Antibody Fv variants against an Immunity protein 63 domain-containing protein

Target, an Immunity protein 63 domain-containing protein from Eubacteriales: MNAKECMIEADKLLQKWSCYSIENRRYIEKIFNGSNRYDMMLNVDVMQKQAKIYVLERGVTIYEYRTERKEIVIYAVLRDIIGIISDTFIRDSYVDEKGYLHFTENVSNYRKKIADEAFSLMGEPYNEWNRQGIFYLGF

Starting Fv, numbered sequentially along each chain: VH: QVQLVQSGAEVKKPGASVKVSCKAFGYDFEYLIIHWVRQAPGQGLEWVGWILLEDGETNYAQKFQGRVTMTRDTSISTAYMELSRLRSDDTAVYYCARKRINGLFINIWGQGTMVTVSS VL: DIQMTQSPSSVSASVGDRVTIACRASESSTFAFNWYQQRPGKAPQLLIYAGQLLASGVPSRFSGSGSGTDFTLTINSLQPEDFATYYCQQNKNDLYTFGGGTKLEIK

Backbone model:
């Protein structure tokens, strides 16, 4: 597997979903940018025969997963992009006058509806993994 | 506050070109997608295209391919739409409108620029 | 290209009435579907996004519903400021399309 193949496949799948647009493709490029690691967002380093999926907080890895399976890398990217898009909808609707986001049962249900629609278009195995509630770090 | 301010009204003859400007006030110019939407007198809204201000990438409605060019000048926070080979049915109010990068809807509109094409 | 059919093209109604406006898209777009209000002589303004969510400052008498290809905008208890033209709008990927509009006029 290589980074370009993962990016192309994720982009191809996400293009099936109406909410996906050019700025999201630009964001995928940042996920795989090994020279500029980004704090508090998904990063993917594709190495010899495996990939490292991780999140940094102030230069310290707080989540890390390594896999030889391309589908797991793609799933992590799909979840991250779909999450960013759905959070934008939620932020505009559920942010109070001071800019704080208030998570409620309604917010969680709405986020799930958005994710379920997007993943139904992505196909298997991603759709089933989404129904099971699998995070990229829970394999 | 974020505002979009457009250039003034234009009167053009058929076959000419027009270039409408849209200046963004506020922060985040590089984090915007500027849409252009037109409205002929007494008619509905018609999407013309967008420009991604970060790198200048564009997307145009099929109807305008080959006649429209969208550009920007980041040093003065200004986007432009140029429409060439004007016809009388290009007479319309032309709006610029913005979407933030990672936003999902158009939420701020310019005041509109009337372009009149008459012989 | 996406095609959108908006109906009716105009509605006559009185203050206090309930009005429903329909829109049908040629492609499914549940969360990429928006409604705009345009008052005479003004630029359009976002009213509802993602099919059902009210934009900031929009009164609760406005509501959106529907999914897939069929969407409705409902205005409960019409107010004088609600007499305007309403547009549905769909985006798919990077392409944007507006409905033909519905002019809401005072009876």

All structures and binding outcomes here are computed predictions, and none comes from an experiment.

1. The first design puts tryptophan in place of VL Tyr49, a framework residue that packs against target Phe89 and Asp92 and hydrogen-bonds to Ser93 and the Phe89 backbone. Predicted binding drops sharply. No reliable pose emerges; the indole may be too bulky here.

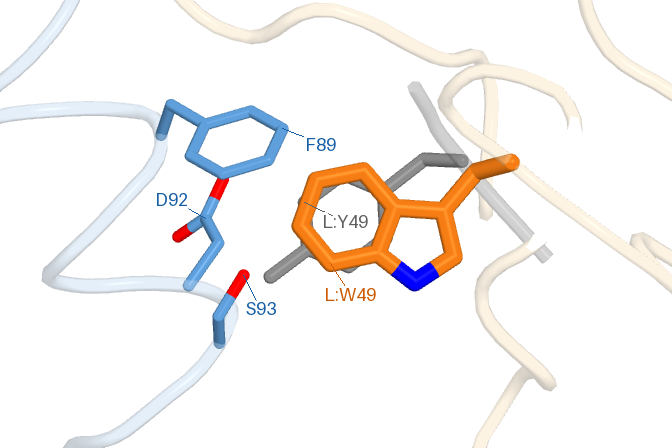
Tryptophan in place of VL Tyr49 near Phe89, Asp92 and Ser93, with the old side chain gray, the new one orange and target residues blue. In every panel, a dashed line is a polar contact in that particular model; some don't hold up in repeat predictions, and the text doesn't count them.

2. Valine goes in place of both VH Leu104, which rests on target Phe89, and VL Ser29, which grazes target Ser18. The variant is expected to lose much of its affinity. Its placement is uncertain, and the two mutations' effects cannot be separated.

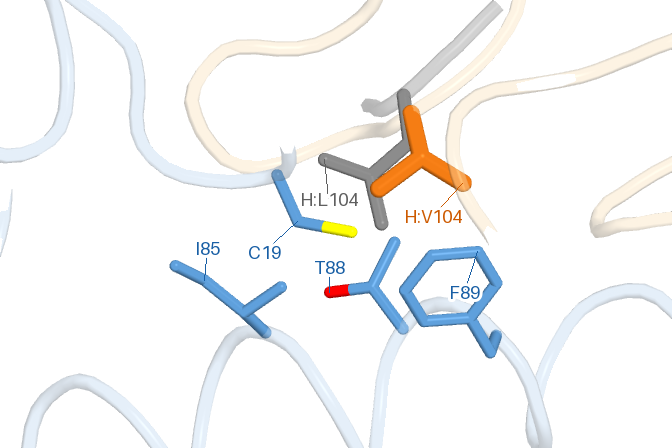
Valine in place of VH Leu104, with target Cys19, Ile85, Thr88 and Phe89.

3. This design has arginine in place of VL Ser29 and lysine in place of VL Ala32. The serine grazes target Ser18, and the alanine packs against it. The computed call is far worse. No dependable pose results, possibly because the long, positive side chains crowd that target loop.

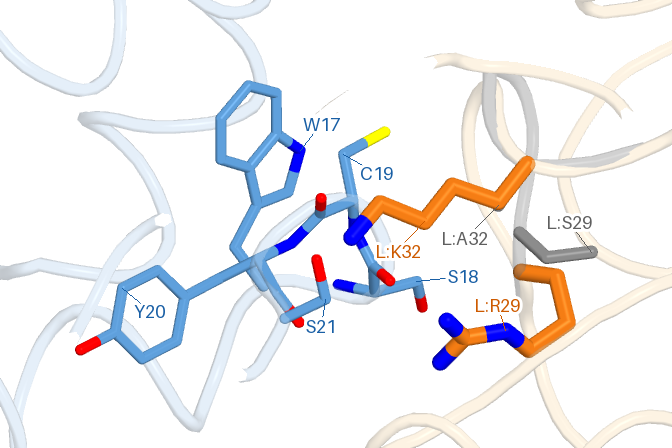
VL Arg29 and Lys32 overlaid on the parent pose, with target Trp17 through Ser21.

4. The only mutation is threonine in place of VL Ala32, which lies against target Ser18. In predicted binding, the advantage goes to the parent sequence. The pose is unresolved; a branched side chain may fit poorly among the present neighbors.

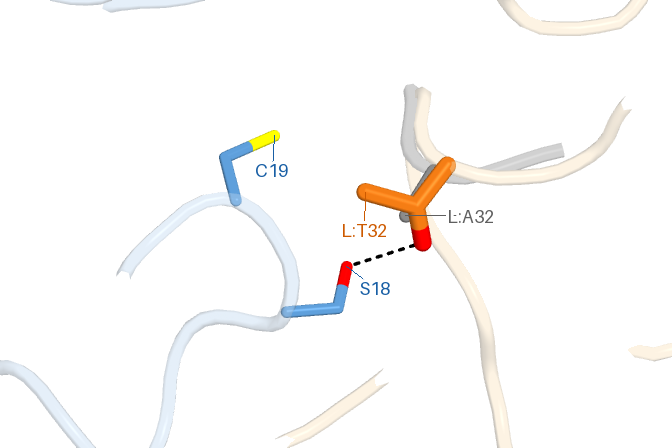
Threonine in place of VL Ala32, with target Ser18 and Cys19.

5. Glutamate goes in place of VH Asp55, phenylalanine in place of VL Ser29 and valine in place of VL Tyr49. On the target, the aspartate pairs with Arg26, the serine grazes Ser18, and the tyrosine meets Phe89, Asp92 and Ser93. Predicted affinity is essentially unaltered, and the parent sequence stays. VH Glu55 keeps the salt bridge, VL Phe29 packs against target Ser18, and VL Val49 retains only target Phe89. Gains elsewhere, including a salt bridge from VH Arg100 to target Asp92, may offset the lost hydrogen bonds.

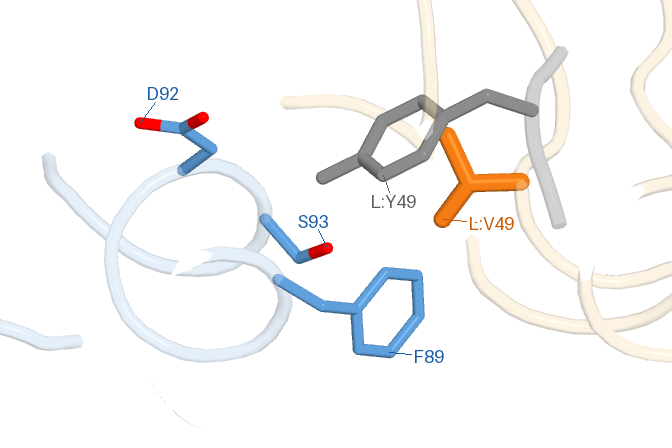
Valine in place of VL Tyr49, with target Phe89, Asp92 and Ser93.

6. Asparagine goes in place of VL Lys92, which leans on target Ser18. Introducing it increases predicted affinity, and this design becomes the parent sequence. The asparagine hardly reaches Ser18. VH Glu54 gains a salt bridge to target Lys30, while VL Asp94 loses packing against target Ser21 and Ile22. Local contacts do not explain the gain.

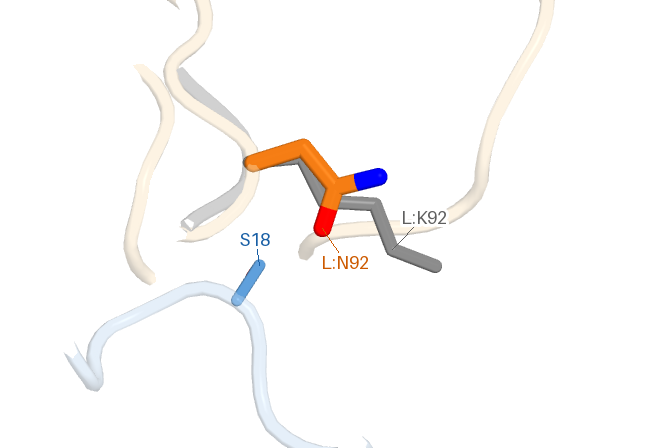
Asparagine in place of VL Lys92, with target Ser18.

7. Alanine goes in place of VH Asn102, which hydrogen-bonds to target Glu23, Asn24 and Thr88 and touches Ile84. With it come glycine in place of VL Thr30 and serine in place of VL Asn92, residues that skim target Glu117 and Ser18, respectively. Modelled binding falls steeply, without a reliable pose. Losing the well-connected VH asparagine is a plausible cause, though it is not tested alone.

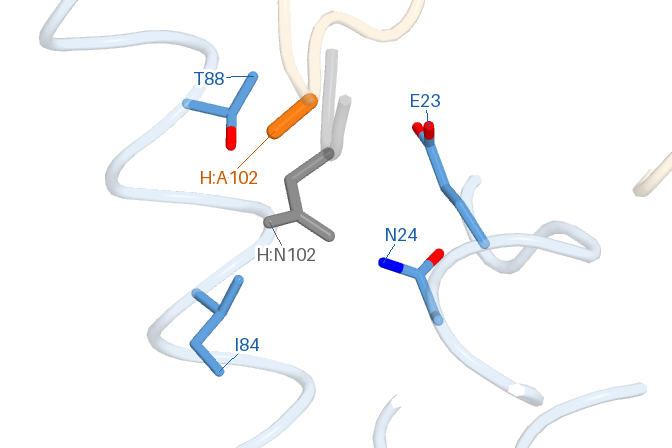
Alanine in place of VH Asn102, with target Glu23, Asn24, Ile84 and Thr88.

8. Glutamine goes in place of VH Asn102, with the contacts just described, and tyrosine in place of VL Leu53, which touches target Tyr110. Arginine goes in place of VL Asn93, which hydrogen-bonds to the target backbone at Gln15, Trp17, Ser18 and Tyr20. The variant is expected to lose affinity. VL Tyr53 adds contacts, but VH Gln102 loses the bonds to target Asn24 and Thr88, and VL Arg93 those to target Trp17 and Tyr20. Short amides probably match these sites better.

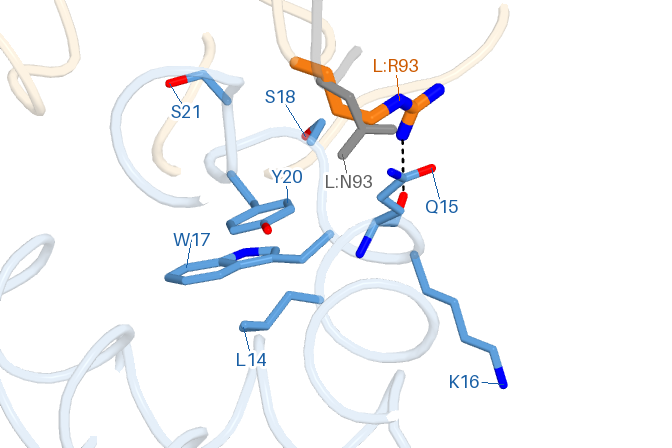
Arginine in place of VL Asn93, with target Gln15, Trp17, Ser18 and Tyr20.

9. Histidine goes in place of VH Gly103, threonine in place of VL Phe31 and tryptophan in place of VL Asn93. On the target, the glycine skims Glu23 and Thr88, the phenylalanine covers Tyr110, Lys113, Ile114 and Glu117, and the asparagine holds the Ser18 loop. The predicted call is far worse. No trustworthy pose emerges; lost aromatic packing, lost hydrogen bonds and crowding could each contribute.

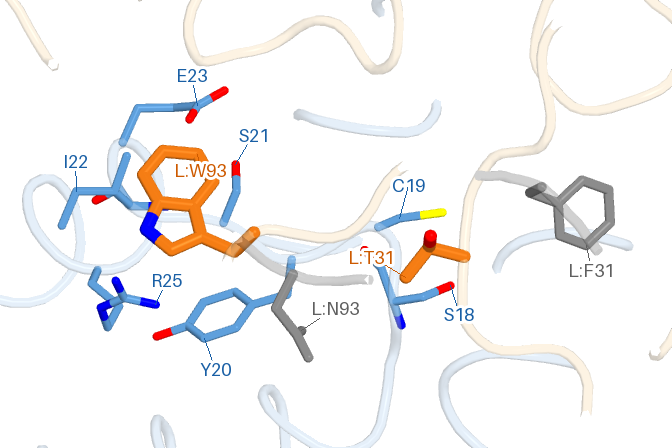
VL Trp93 and Thr31 overlaid on the parent pose, with target Ser18 through Glu23 and Arg25.

10. Serine goes in place of VH Ile101, which grazes target Glu23, and isoleucine in place of VH Leu104, which packs against target Cys19, Ile85 and Phe89. The variant has a large advantage in predicted binding and becomes the parent sequence. VH Ser101 hydrogen-bonds to Glu23, VH Ile104 keeps Cys19 and Phe89, and VH Lys99 gains a bond to target Ser21. A hydroxyl likely suits the carboxylate better than a hydrocarbon does, although neither mutation is isolated.

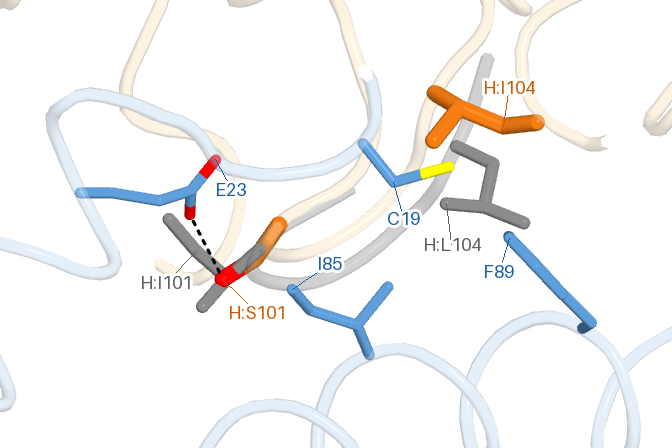
Serine in place of VH Ile101 and isoleucine in place of VH Leu104, with target Cys19, Glu23, Ile85 and Phe89.

11. Leucine goes in place of VH Gly103 and tryptophan in place of VH Phe105, residues that brush target Thr88 and Asp92, respectively. Tyrosine goes in place of VL Leu53, which contacts target Phe89, Ser93 and Tyr110. Predicted affinity is severely compromised. VH Trp105 packs against Phe89 and Asp92, and VL Tyr53 hydrogen-bonds to Tyr110, but VH Asn102 loses its bonds to target Glu23 and Asn24. Added bulk may displace CDR-H3.

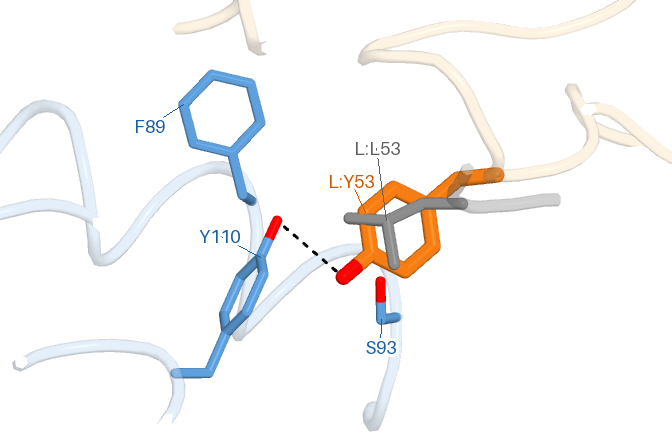
Tyrosine in place of VL Leu53, with target Phe89, Ser93 and Tyr110.

12. Leucine goes in place of VH Glu57, which touches target Ile22 and forms a salt bridge with Arg26. The mutation decreases predicted affinity. Leucine keeps the Ile22 contact but cannot pair with arginine, so the charge probably matters.

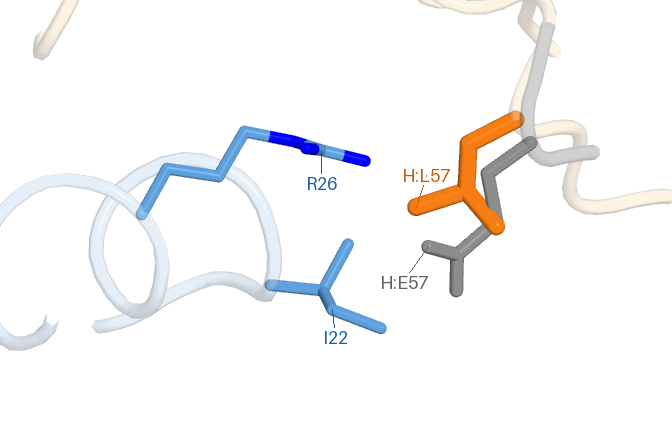
Leucine in place of VH Glu57, with target Ile22 and Arg26.

13. Glutamine goes in place of VL Ala32, which sits against target Ser18, and tyrosine in place of VL Ala50, which just reaches target Tyr110. Computed binding drops sharply. Both new residues touch more of the target, with VL Tyr50 hydrogen-bonding to its Glu117. However, VH Glu57, Asn102 and Ile104 each lose a contact, suggesting that the larger side chains push VH out of position.

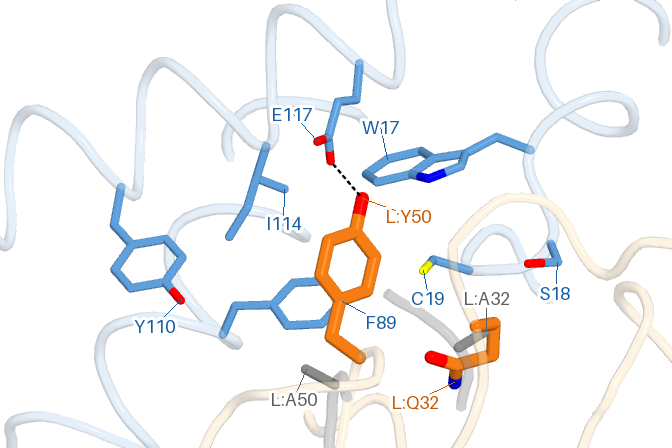
Glutamine in place of VL Ala32 and tyrosine in place of VL Ala50, with target Ser18, Cys19, Phe89, Ile114 and Glu117.

14. Valine goes in place of VL Ser29, which now hydrogen-bonds to target Ser18. The variant is expected to lose affinity. Valine only brushes Ser18, and it probably gives up the bond without the packing that phenylalanine offers in design 5.

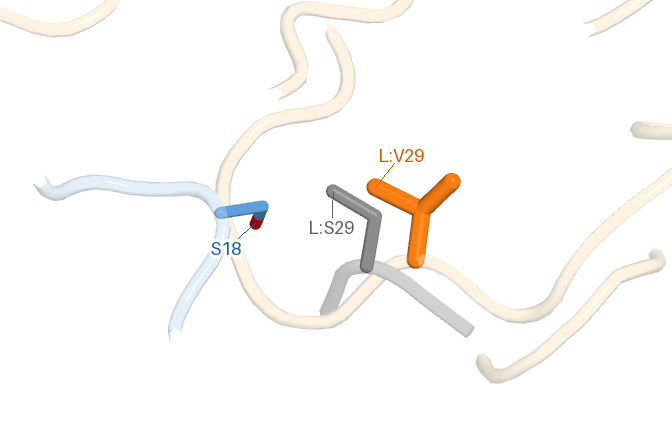
Valine in place of VL Ser29, with target Ser18.

15. Leucine goes in place of VH Ile104, which contacts target Cys19 and Phe89. Threonine goes in place of VL Ala32, which packs against target Ser18, and lysine in place of VL Asn91, which grazes it. The predicted call is better, and all three mutations enter the parent sequence. VH Leu104 regains target Ile85, VL Thr32 hydrogen-bonds to target Ser18, and VL Lys91 bonds to the target backbone at Ser18 and Cys19. Threonine alone is unfavorable in design 4, so either its new surroundings accommodate it or the other mutations outweigh its cost.

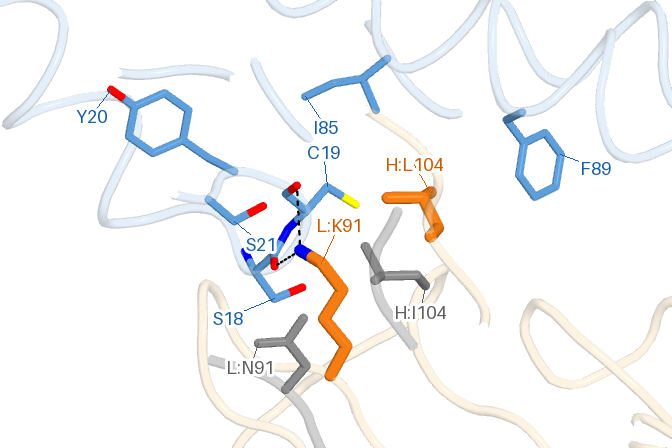
Leucine in place of VH Ile104 and lysine in place of VL Asn91, with target Ser18, Cys19, Ile85 and Phe89.

Design 15 is the best overall, with a confidently modelled interface and far better predicted binding than the start. It differs from the start by VH Ser101 and VL Thr32, Lys91 and Asn92.

Final sequence: VH: QVQLVQSGAEVKKPGASVKVSCKAFGYDFEYLIIHWVRQAPGQGLEWVGWILLEDGETNYAQKFQGRVTMTRDTSISTAYMELSRLRSDDTAVYYCARKRSNGLFINIWGQGTMVTVSS VL: DIQMTQSPSSVSASVGDRVTIACRASESSTFTFNWYQQRPGKAPQLLIYAGQLLASGVPSRFSGSGSGTDFTLTINSLQPEDFATYYCQQKNNDLYTFGGGTKLEIK

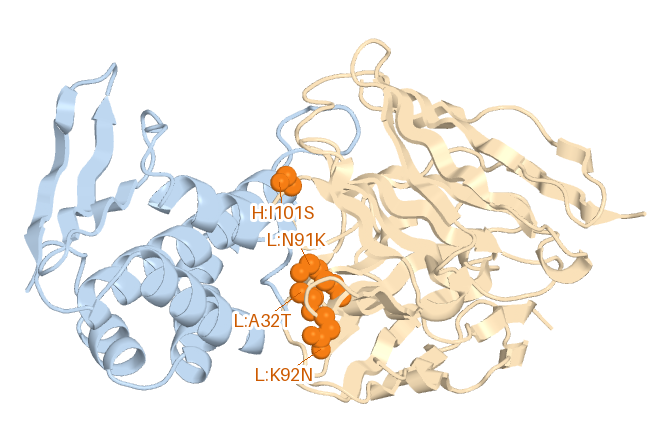
The final complex, with the target pale blue, the binder pale orange and side chains that differ from the start as orange spheres.

Along the target's Gln15 to Asn24 stretch, the predictions favor hydrogen-bonding side chains: asparagine at VL 93 and VH 102, serine over valine at VL 29, and VL Lys91 alongside Thr32. Asparagine is preferred to lysine at VL 92. VH Ser101 accompanies a large gain, although its bond to target Glu23 is not evident in the final complex. Charged target residues take opposite charges, with VH Asp55 and Glu57 facing Arg26, VH Glu54 facing Lys30, and VH Lys99 facing Glu23.

On the target helices bearing Phe89 and Tyr110, the predictions favor hydrophobic packing from leucine or isoleucine at VH 104 and from VL Phe31, Tyr49 and Leu53. They disfavor tryptophan at VL 49 and a hydrophobic replacement for the charge at VH 57. Designs with bulky residues at VH 103 or VL 32, 50, 53 or 93 also fare poorly, even where they add contacts, though these mutations appear only in combinations.